# Substitutions in a minibinder against immunity protein 8

The target was immunity protein 8 of a polymorphic toxin system from Alphaproteobacteria.

Target sequence: MKAEVKQYSMVGGEFSSYWPDDVTDFCIGADVTVGPEGVPGGDIFSFQVCTPRWLAHSAGGKPCFIRHTILMDEYDEDVLKSTVRKLVENTTGNSWEEIAKKLARYMFWEFEDYQA

Starting binder: PSRQELIDQYKFVLKFYGDVFNKALMLLNMTIDDDIYDGALEVMHELRPIRIHLERVKNDLDNPDVDVEGYYEQLNEYREQLEEILEWVERAAQ

A model of the two together, with the target as the first chain:
Amino acid sequence: MKAEVKQYSMVGGEFSSYWPDDVTDFCIGADVTVGPEGVPGGDIFSFQVCTPRWLAHSAGGKPCFIRHTILMDEYDEDVLKSTVRKLVENTTGNSWEEIAKKLARYMFWEFEDYQA
Amino acid sequence: PSRQELIDQYKFVLKFYGDVFNKALMLLNMTIDDDIYDGALEVMHELRPIRIHLERVKNDLDNPDVDVEGYYEQLNEYREQLEEILEWVERAAQ
């Protein structure tokens, strides 16, 4: 079973209308819908995209752990999307849950530790 | 409320949702405290229905028969929920 990107979306806005004031100093949230190849629909995976300069300000110059984040030198919508697509296209498993758990190493899976 | 007031409220609540979501996601991404992580995870689950509703409103904004009053009231309810979530997130980040 292979994973496939179905859709990208920006948290709190739209990629089509977004441009940071400084392409080297930004942090945004984004979602990607991922599901089995050739099957409609999927689950939502969330991640941050930020620059080293932004992260340095946020961390106050101190060491930190960081999860679910793409680090890039400057904002480029096509580059961040292609980075996610490469991850998704290289992810395989025997079930959707196995694939989703592998993707969860890199992005917040909407059903991670889900309880009704 | 007018159709333009609905559009303005949608834009406001969408931006507010994004600010709250990004702060909650940052806690989830950077904390090493299990209690903070578990709280941030609960917030992410609480934010999911708000996200779904915002997408529904967005897709219906150019419908001439849209229930302007109904959507406006729903957006106000979500705004109030976002205010409560933000209080927790900001305390957790201290």

All structures and binding outcomes here are computed predictions, and none came from an experiment.

## Helix 1 and the target's strands

Round 1 made the substitution F21W, which impaired predicted binding relative to the starting design. On the binder's helix 1, F21 had rested against the target's V11 and S46. Tryptophan kept both and reached target G29, while binder R51 lost touch with target I44. The larger ring may have been awkward to accommodate, and the starting design remained the template, the best design so far on which each round was built.

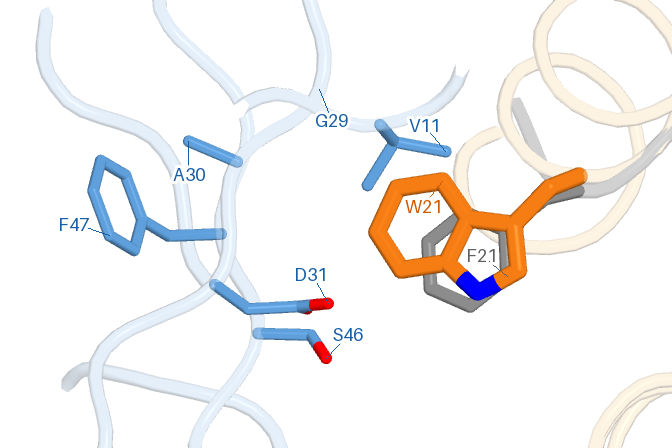
F21W is shown with the old side chain in gray, the new one in orange and target residues, including V11, G29, D31 and S46, in blue. Throughout, dashed lines are the polar contacts of just the one model drawn; the text counts only contacts that most of the models share.

In round 2, the binder given F21K was predicted to bind the target better. Lysine still touched the target's V11, but also formed a salt bridge with its D31 and a hydrogen bond to its S46. The site apparently suited a slender side chain with a charged tip that could pair with these polar neighbors. K21 was carried into the template.

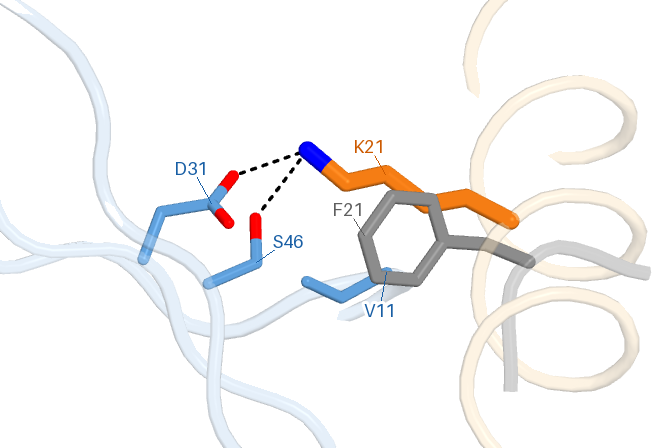
F21K is shown beside target V11, D31 and S46.

The round 3 variant, L28F, behaved in the prediction as a binder equivalent to the template. Further along helix 1, L28 had lain against target F108 and hydrogen-bonded through its backbone to target R67. Phenylalanine preserved both interactions and added target H68, with no evident benefit, so leucine stayed.

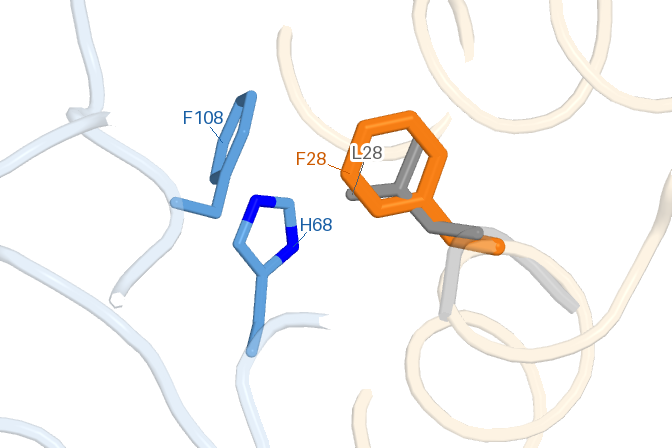
L28F is shown with target H68 and F108.

Carrying L25F in round 4, the binder improved on the template in predicted binding. L25, on helix 1, had leaned only on the target's S46, whereas the ring extended across S46, F47, H68 and F108. Fuller coverage of this patch of strand and loop residues may have helped, at least in this template. F25 was kept alongside K21.

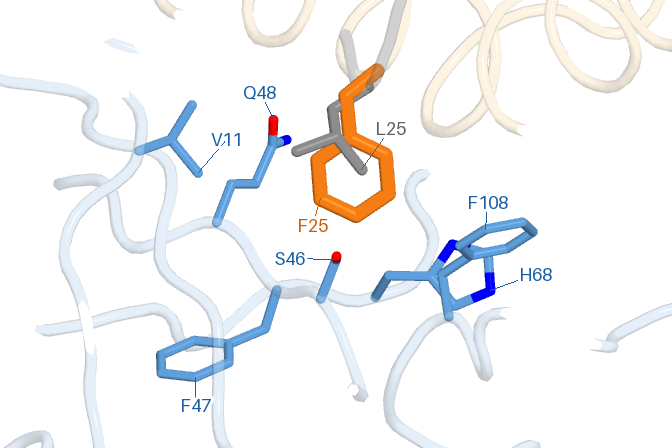
L25F is shown among target S46, F47, Q48, H68 and F108.

With N22T, in round 5, the binder was expected to bind worse. N22 on helix 1 had sat against target V11, which threonine only grazed, and a new contact between binder M26 and target C27 did not compensate. Threonine's shorter, branched side chain probably fitted this surface less well. The template kept N22.

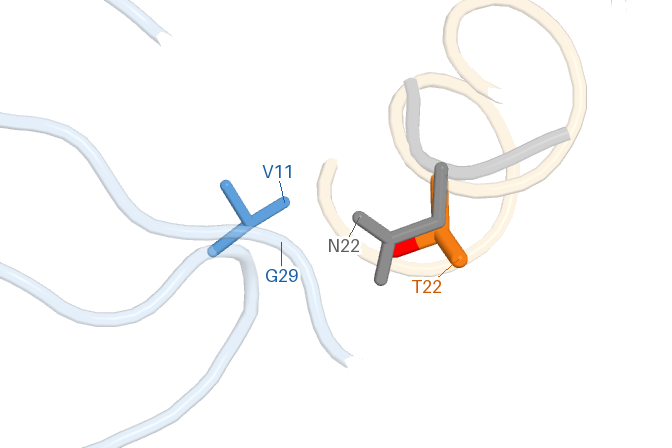
N22T is shown near target V11 and G29.

## The connecting loop and its flanking helices

Round 6 tried T31D, which was modelled as a severely compromised binder. Binder position 31 lay in the loop between the helices, and its backbone hydrogen-bonded to target R67 with either side chain. Neighboring M30 lost its contact with target C64, but that hardly explained so large a drop. Aspartate may have altered the loop's preferred shape or added unwelcome charge near an acidic target. It was discarded.

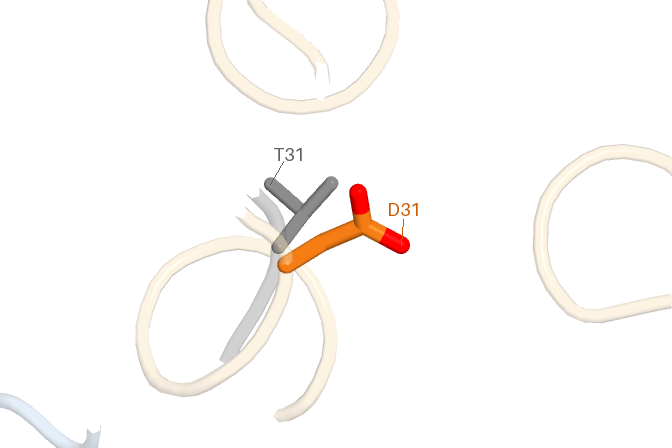
T31D is shown with no target residue close enough to be drawn.

Carrying M26L+L41K, the round 7 binder had better predicted binding than the template. On helix 1, leucine took over methionine's contact with target W54. On helix 2, L41 had touched the target's F108 and D113; lysine stayed against F108 and formed salt bridges with E112 and D113. Binder L28 also gained target H68. Matching an acidic loop with a positive charge was a plausible explanation, but neither substitution was tested alone. Both entered the template.

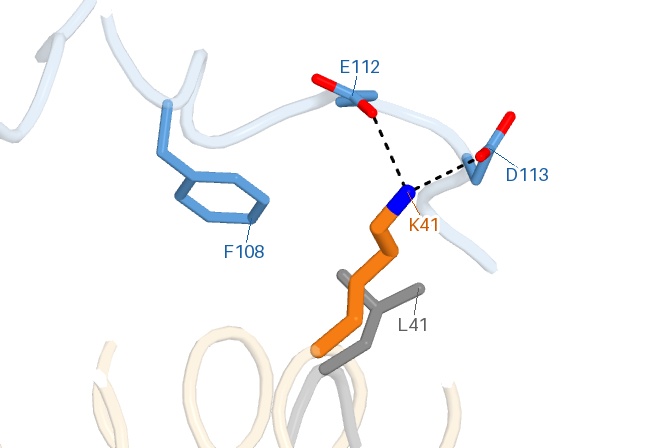
L41K is shown with target F108, E112 and D113.

Given F25V+K41L in round 8, the binder was predicted to bind far worse. F25 had by then been touching the target's S46, F47, Q48, H68 and F108, while valine merely brushed S46. Leucine at binder position 41 contacted target F108 and E112 but could form no salt bridges. Packing and charge pairing were lost together, so their shares of the damage could not be separated, and neither substitution was kept.

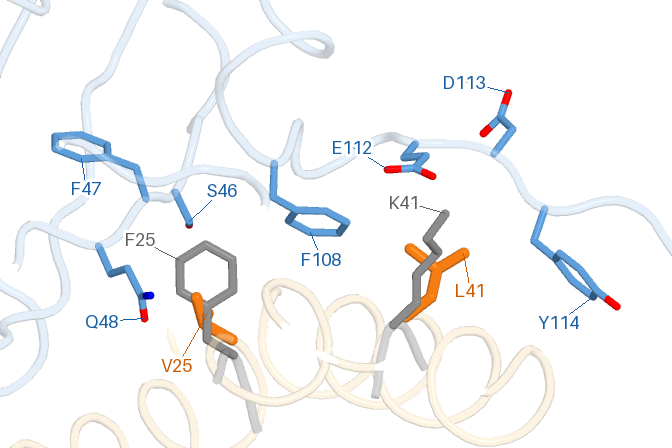
F25V+K41L is shown with target residues including S46, F47, F108, E112 and D113.

Variant L14N, in round 9, was computed to be on a par with the template. L14, earlier in helix 1, had rested on the target's loop residue G12, and asparagine only skimmed G12 and G13. That hydrophobic contact seemed to contribute little, although a new contact between binder R48 and target E110 could have offset its loss. L14 remained.

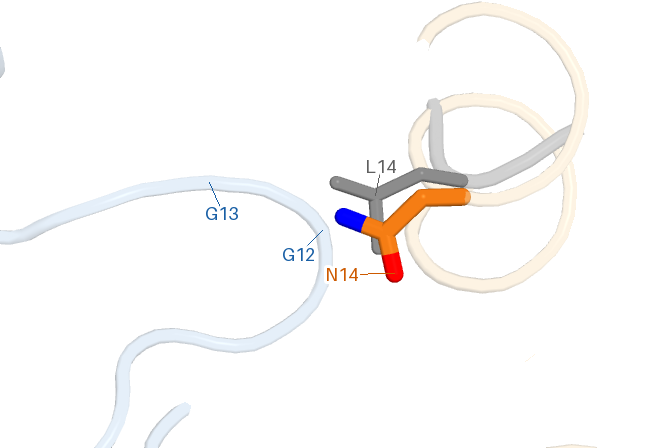
L14N is shown next to target G12 and G13.

With F25P+T31N in round 10, predicted binding was greatly impaired. Proline held none of the ring's contacts, and nearby binder L26 and L28 came away from target W54 and H68, respectively. Asparagine in the binder's loop preserved the backbone hydrogen bond to target R67. Proline lacks the amide hydrogen that a helix needs, making it the natural suspect, but T31N could not be cleared, especially after round 6. The pair was dropped.

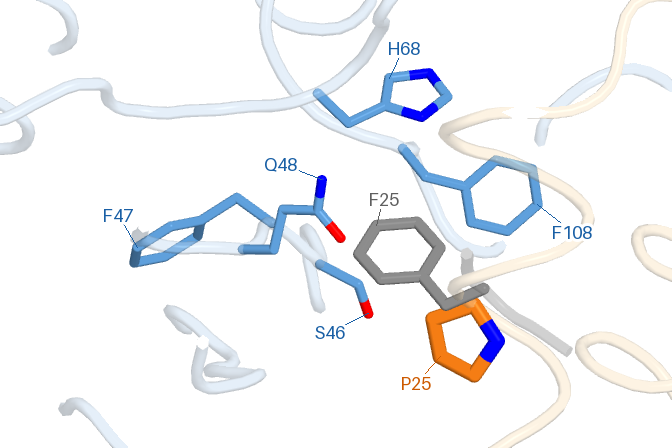
F25P is shown with target S46, F47, Q48, H68 and F108.

## The target's acidic loop and the patch around F47

When round 11 gave the binder R51T, it was expected to bind worse. From helix 2, R51 had lain against target I44 and formed a salt bridge with target E110. Threonine made no lasting contact, and binder H45 also lost its hydrogen bonds to the backbone of target E110 and E112. Arginine's length and charge probably both helped to hold this loop, and it was retained.

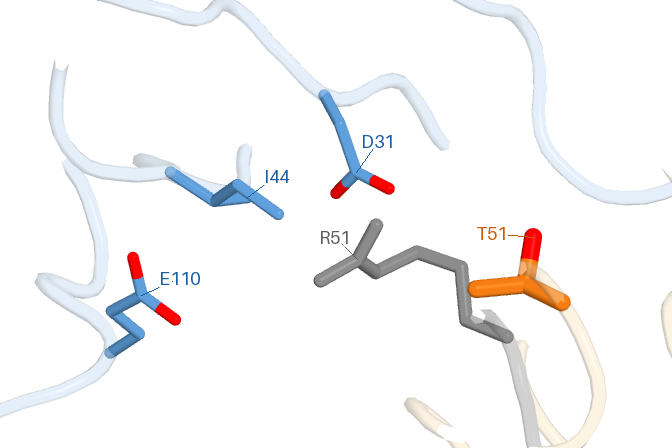
R51T is shown with target D31, I44 and E110.

In round 12, F25D behaved as a badly compromised binder in the prediction. Aspartate kept no stable contact with the patch from target F47 to F108 that the ring had covered. On helix 2, H45 again lost its hydrogen bonds to the target backbone, and R48 parted from target F111. A short carboxylate is costly to remove from water and was probably a poor match for this largely uncharged patch. F25 stayed.

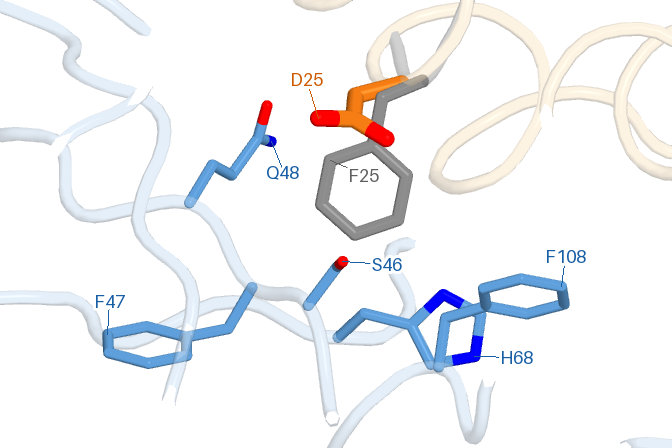
F25D is shown facing target S46, F47, Q48, H68 and F108.

## Contacts across the target's helix, strands and loops

Carrying M30R in round 13, the binder fell below the template in predicted binding. At the end of helix 1, M30 had nestled against the target's L55 and C64. Arginine exchanged these contacts for a hydrogen bond to target S58, and binder K41 lost its salt bridge to target E112. The new polar bond apparently did not repay the lost hydrophobic packing, so methionine was kept.

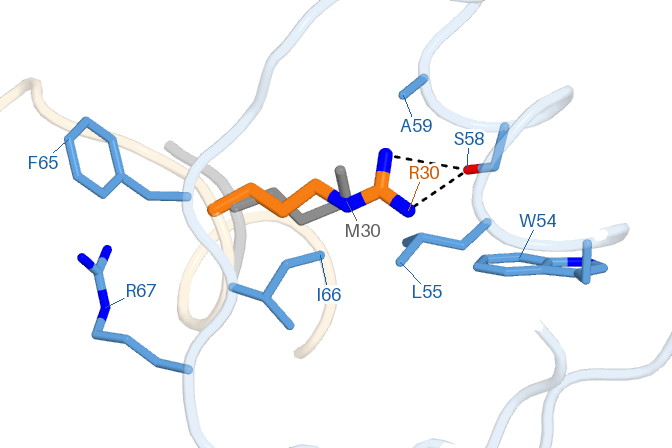
M30R is shown with target residues including W54, L55, S58 and F65.

Given F25L in round 14, the binder was predicted to bind about as well as the template, which kept F25. Leucine touched only S46 of the target residues that the ring had covered, while binder N22 gained hydrogen bonds to the backbone of target V11 and G29. This reversed the substitution from round 4 without an evident cost. The new bonds may have compensated, or the ring may have mattered less once L26 and K41 were present; the contacts did not settle which.

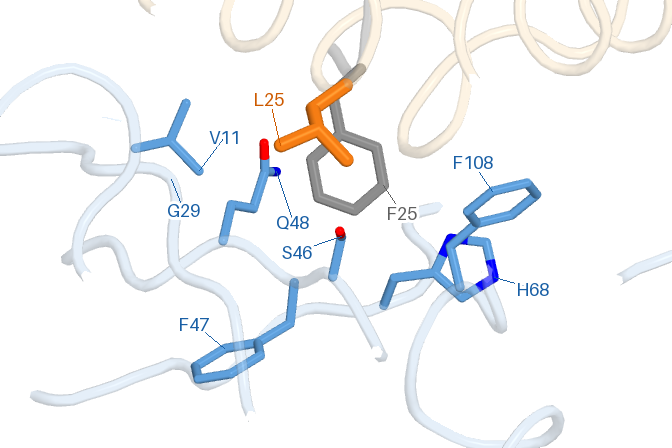
F25L is shown with target residues including V11, G29, S46, F47 and F108.

Round 15's variant, K15A+H45R, was modelled as a compromised binder. K15 on helix 1 had only grazed target G12, and alanine made no consistent contact. On helix 2, arginine stayed against target Y114 but lacked histidine's hydrogen bonds to the backbone of target E110 and E112. The salt bridge from binder R51 to E110 also disappeared. A looser hold on the acidic loop was a reasonable guess, though K15A could have contributed, and neither substitution was adopted.

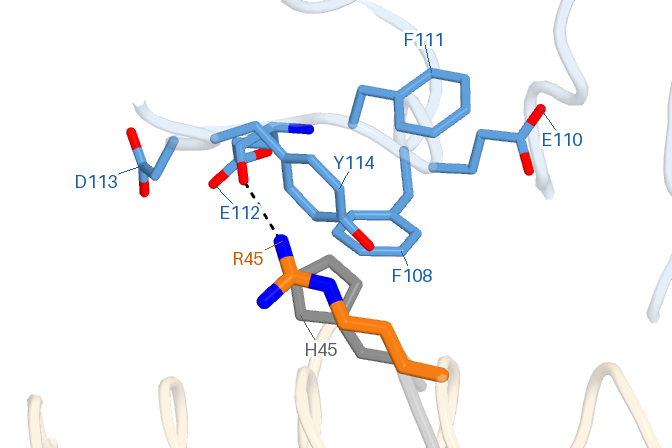
H45R is shown beside target residues including E110, E112 and Y114.

With F25Y in round 16, the binder was strongly impaired in predicted binding. Tyrosine kept the target's S46 and F47, gained G29 and hydrogen-bonded to S46, but no longer met Q48, H68 or F108. The added hydroxyl seemed to redirect the ring. Since leucine had been tolerated with little contact, the cost more likely came from fitting a longer, polar-tipped side chain here than from lost coverage alone. The template was unchanged.

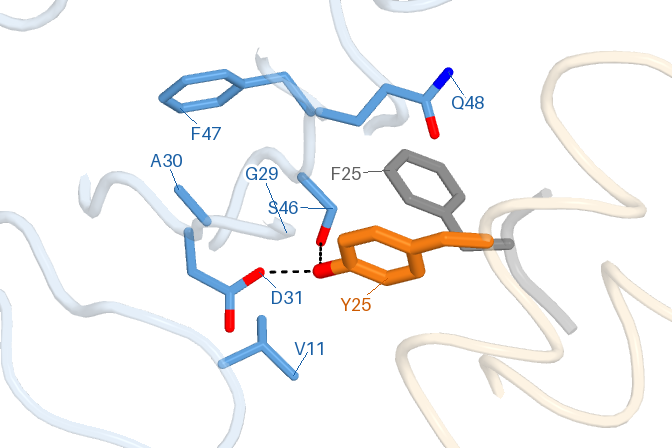
F25Y is shown with target residues including G29, D31, S46 and F47.

In round 17, the binder given M30R+H45R was expected to bind worse. Binder R30 again traded target L55 and C64 for a hydrogen bond to S58. This time binder R45 kept the hydrogen bonds to the backbone of target E110 and E112 but lost Y114. M30R had been unfavorable by itself, so the result said little about H45R. Both were left out.

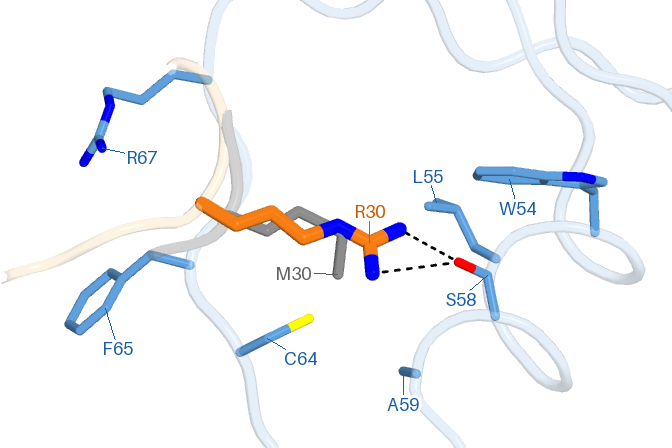
M30R is shown with target residues including L55, S58 and C64.

## The surface at target W54

Variant L26E, in round 18, behaved in the prediction much like the template. Glutamate lay against target W54 as leucine had, presumably using the nonpolar stem of its side chain. Binder K21 lost its hydrogen bond to target S46, and binder N29 its close packing with target Q48, at no clear cost. L26 was retained.

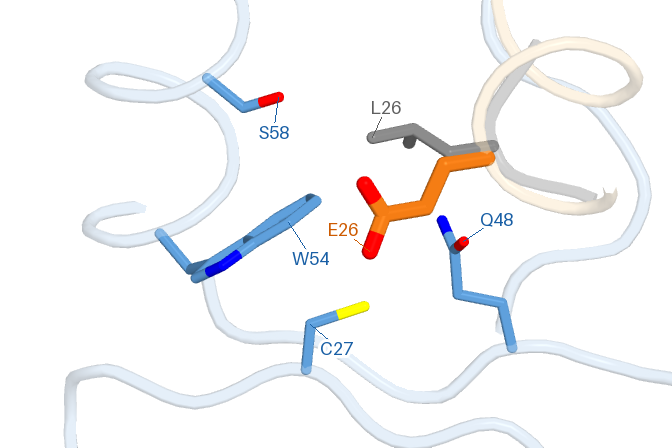
L26E is shown with target C27, Q48, W54 and S58.

Carrying L26Q in round 19, the binder was essentially unchanged in predicted binding. Glutamine also rested on target W54, while binder M30 gained target A59 and binder K21 again lost its hydrogen bond to target S46. Position 26 seemed to accept nonpolar, acidic or neutral polar side chains able to reach the tryptophan. The template kept leucine.

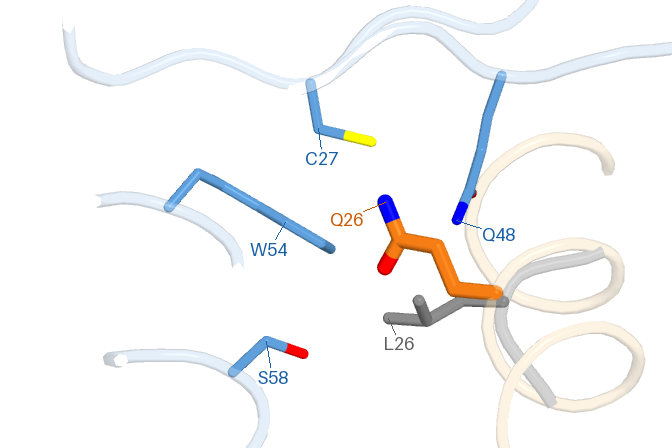
L26Q is shown near target C27, Q48, W54 and S58.

## The whole interface

The best design was the template from round 7, carrying F21K+L25F+M26L+L41K. It was predicted to bind far better than the starting design, and its interface was modelled with confidence.

Final binder: PSRQELIDQYKFVLKFYGDVKNKAFLLLNMTIDDDIYDGAKEVMHELRPIRIHLERVKNDLDNPDVDVEGYYEQLNEYREQLEEILEWVERAAQ

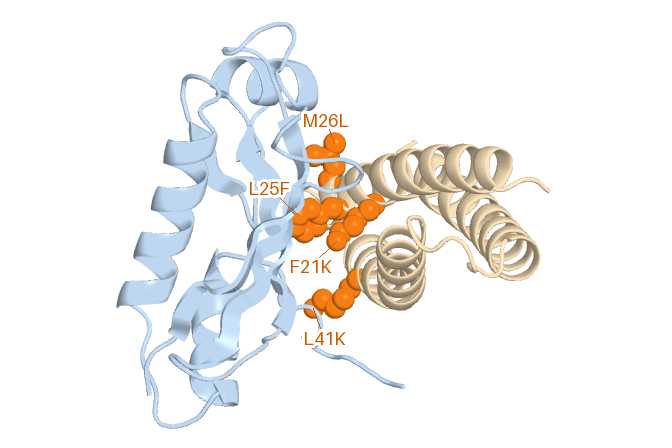
The final complex is shown with the target in pale blue, the binder in pale orange and the side chains that differ from the start as orange spheres.

On the binder's helix 1, the predictions favored lysine at 21, paired with target D31, over an aromatic ring. Position 25 did best with phenylalanine or leucine facing the patch around target S46 and F47. Asparagine was preferred to threonine at 22, and methionine to arginine at 30, where it met target L55 and C64. Binder N29 hydrogen-bonded to the target's Q48, R67 and H68, although it was never varied. Positions 14, 26 and 28 tolerated the alternatives tried.

On helix 2, the predictions favored long, positively charged side chains facing the target's acidic loop. The clearest case was R51, paired with target E110. K41 bridged to target E112 and D113, and H45 bonded to the loop's backbone, but support for both came only from paired substitutions.

The predictions argued most strongly against aspartate or tyrosine at binder position 25 and aspartate at 31. Valine and proline at 25 were also suspect, each having appeared in a pair that fared very poorly. A new hydrogen bond was not enough when it displaced hydrophobic packing: the favored binder kept nonpolar side chains at 25 and 30 and placed positive charges where the target offered a carboxylate.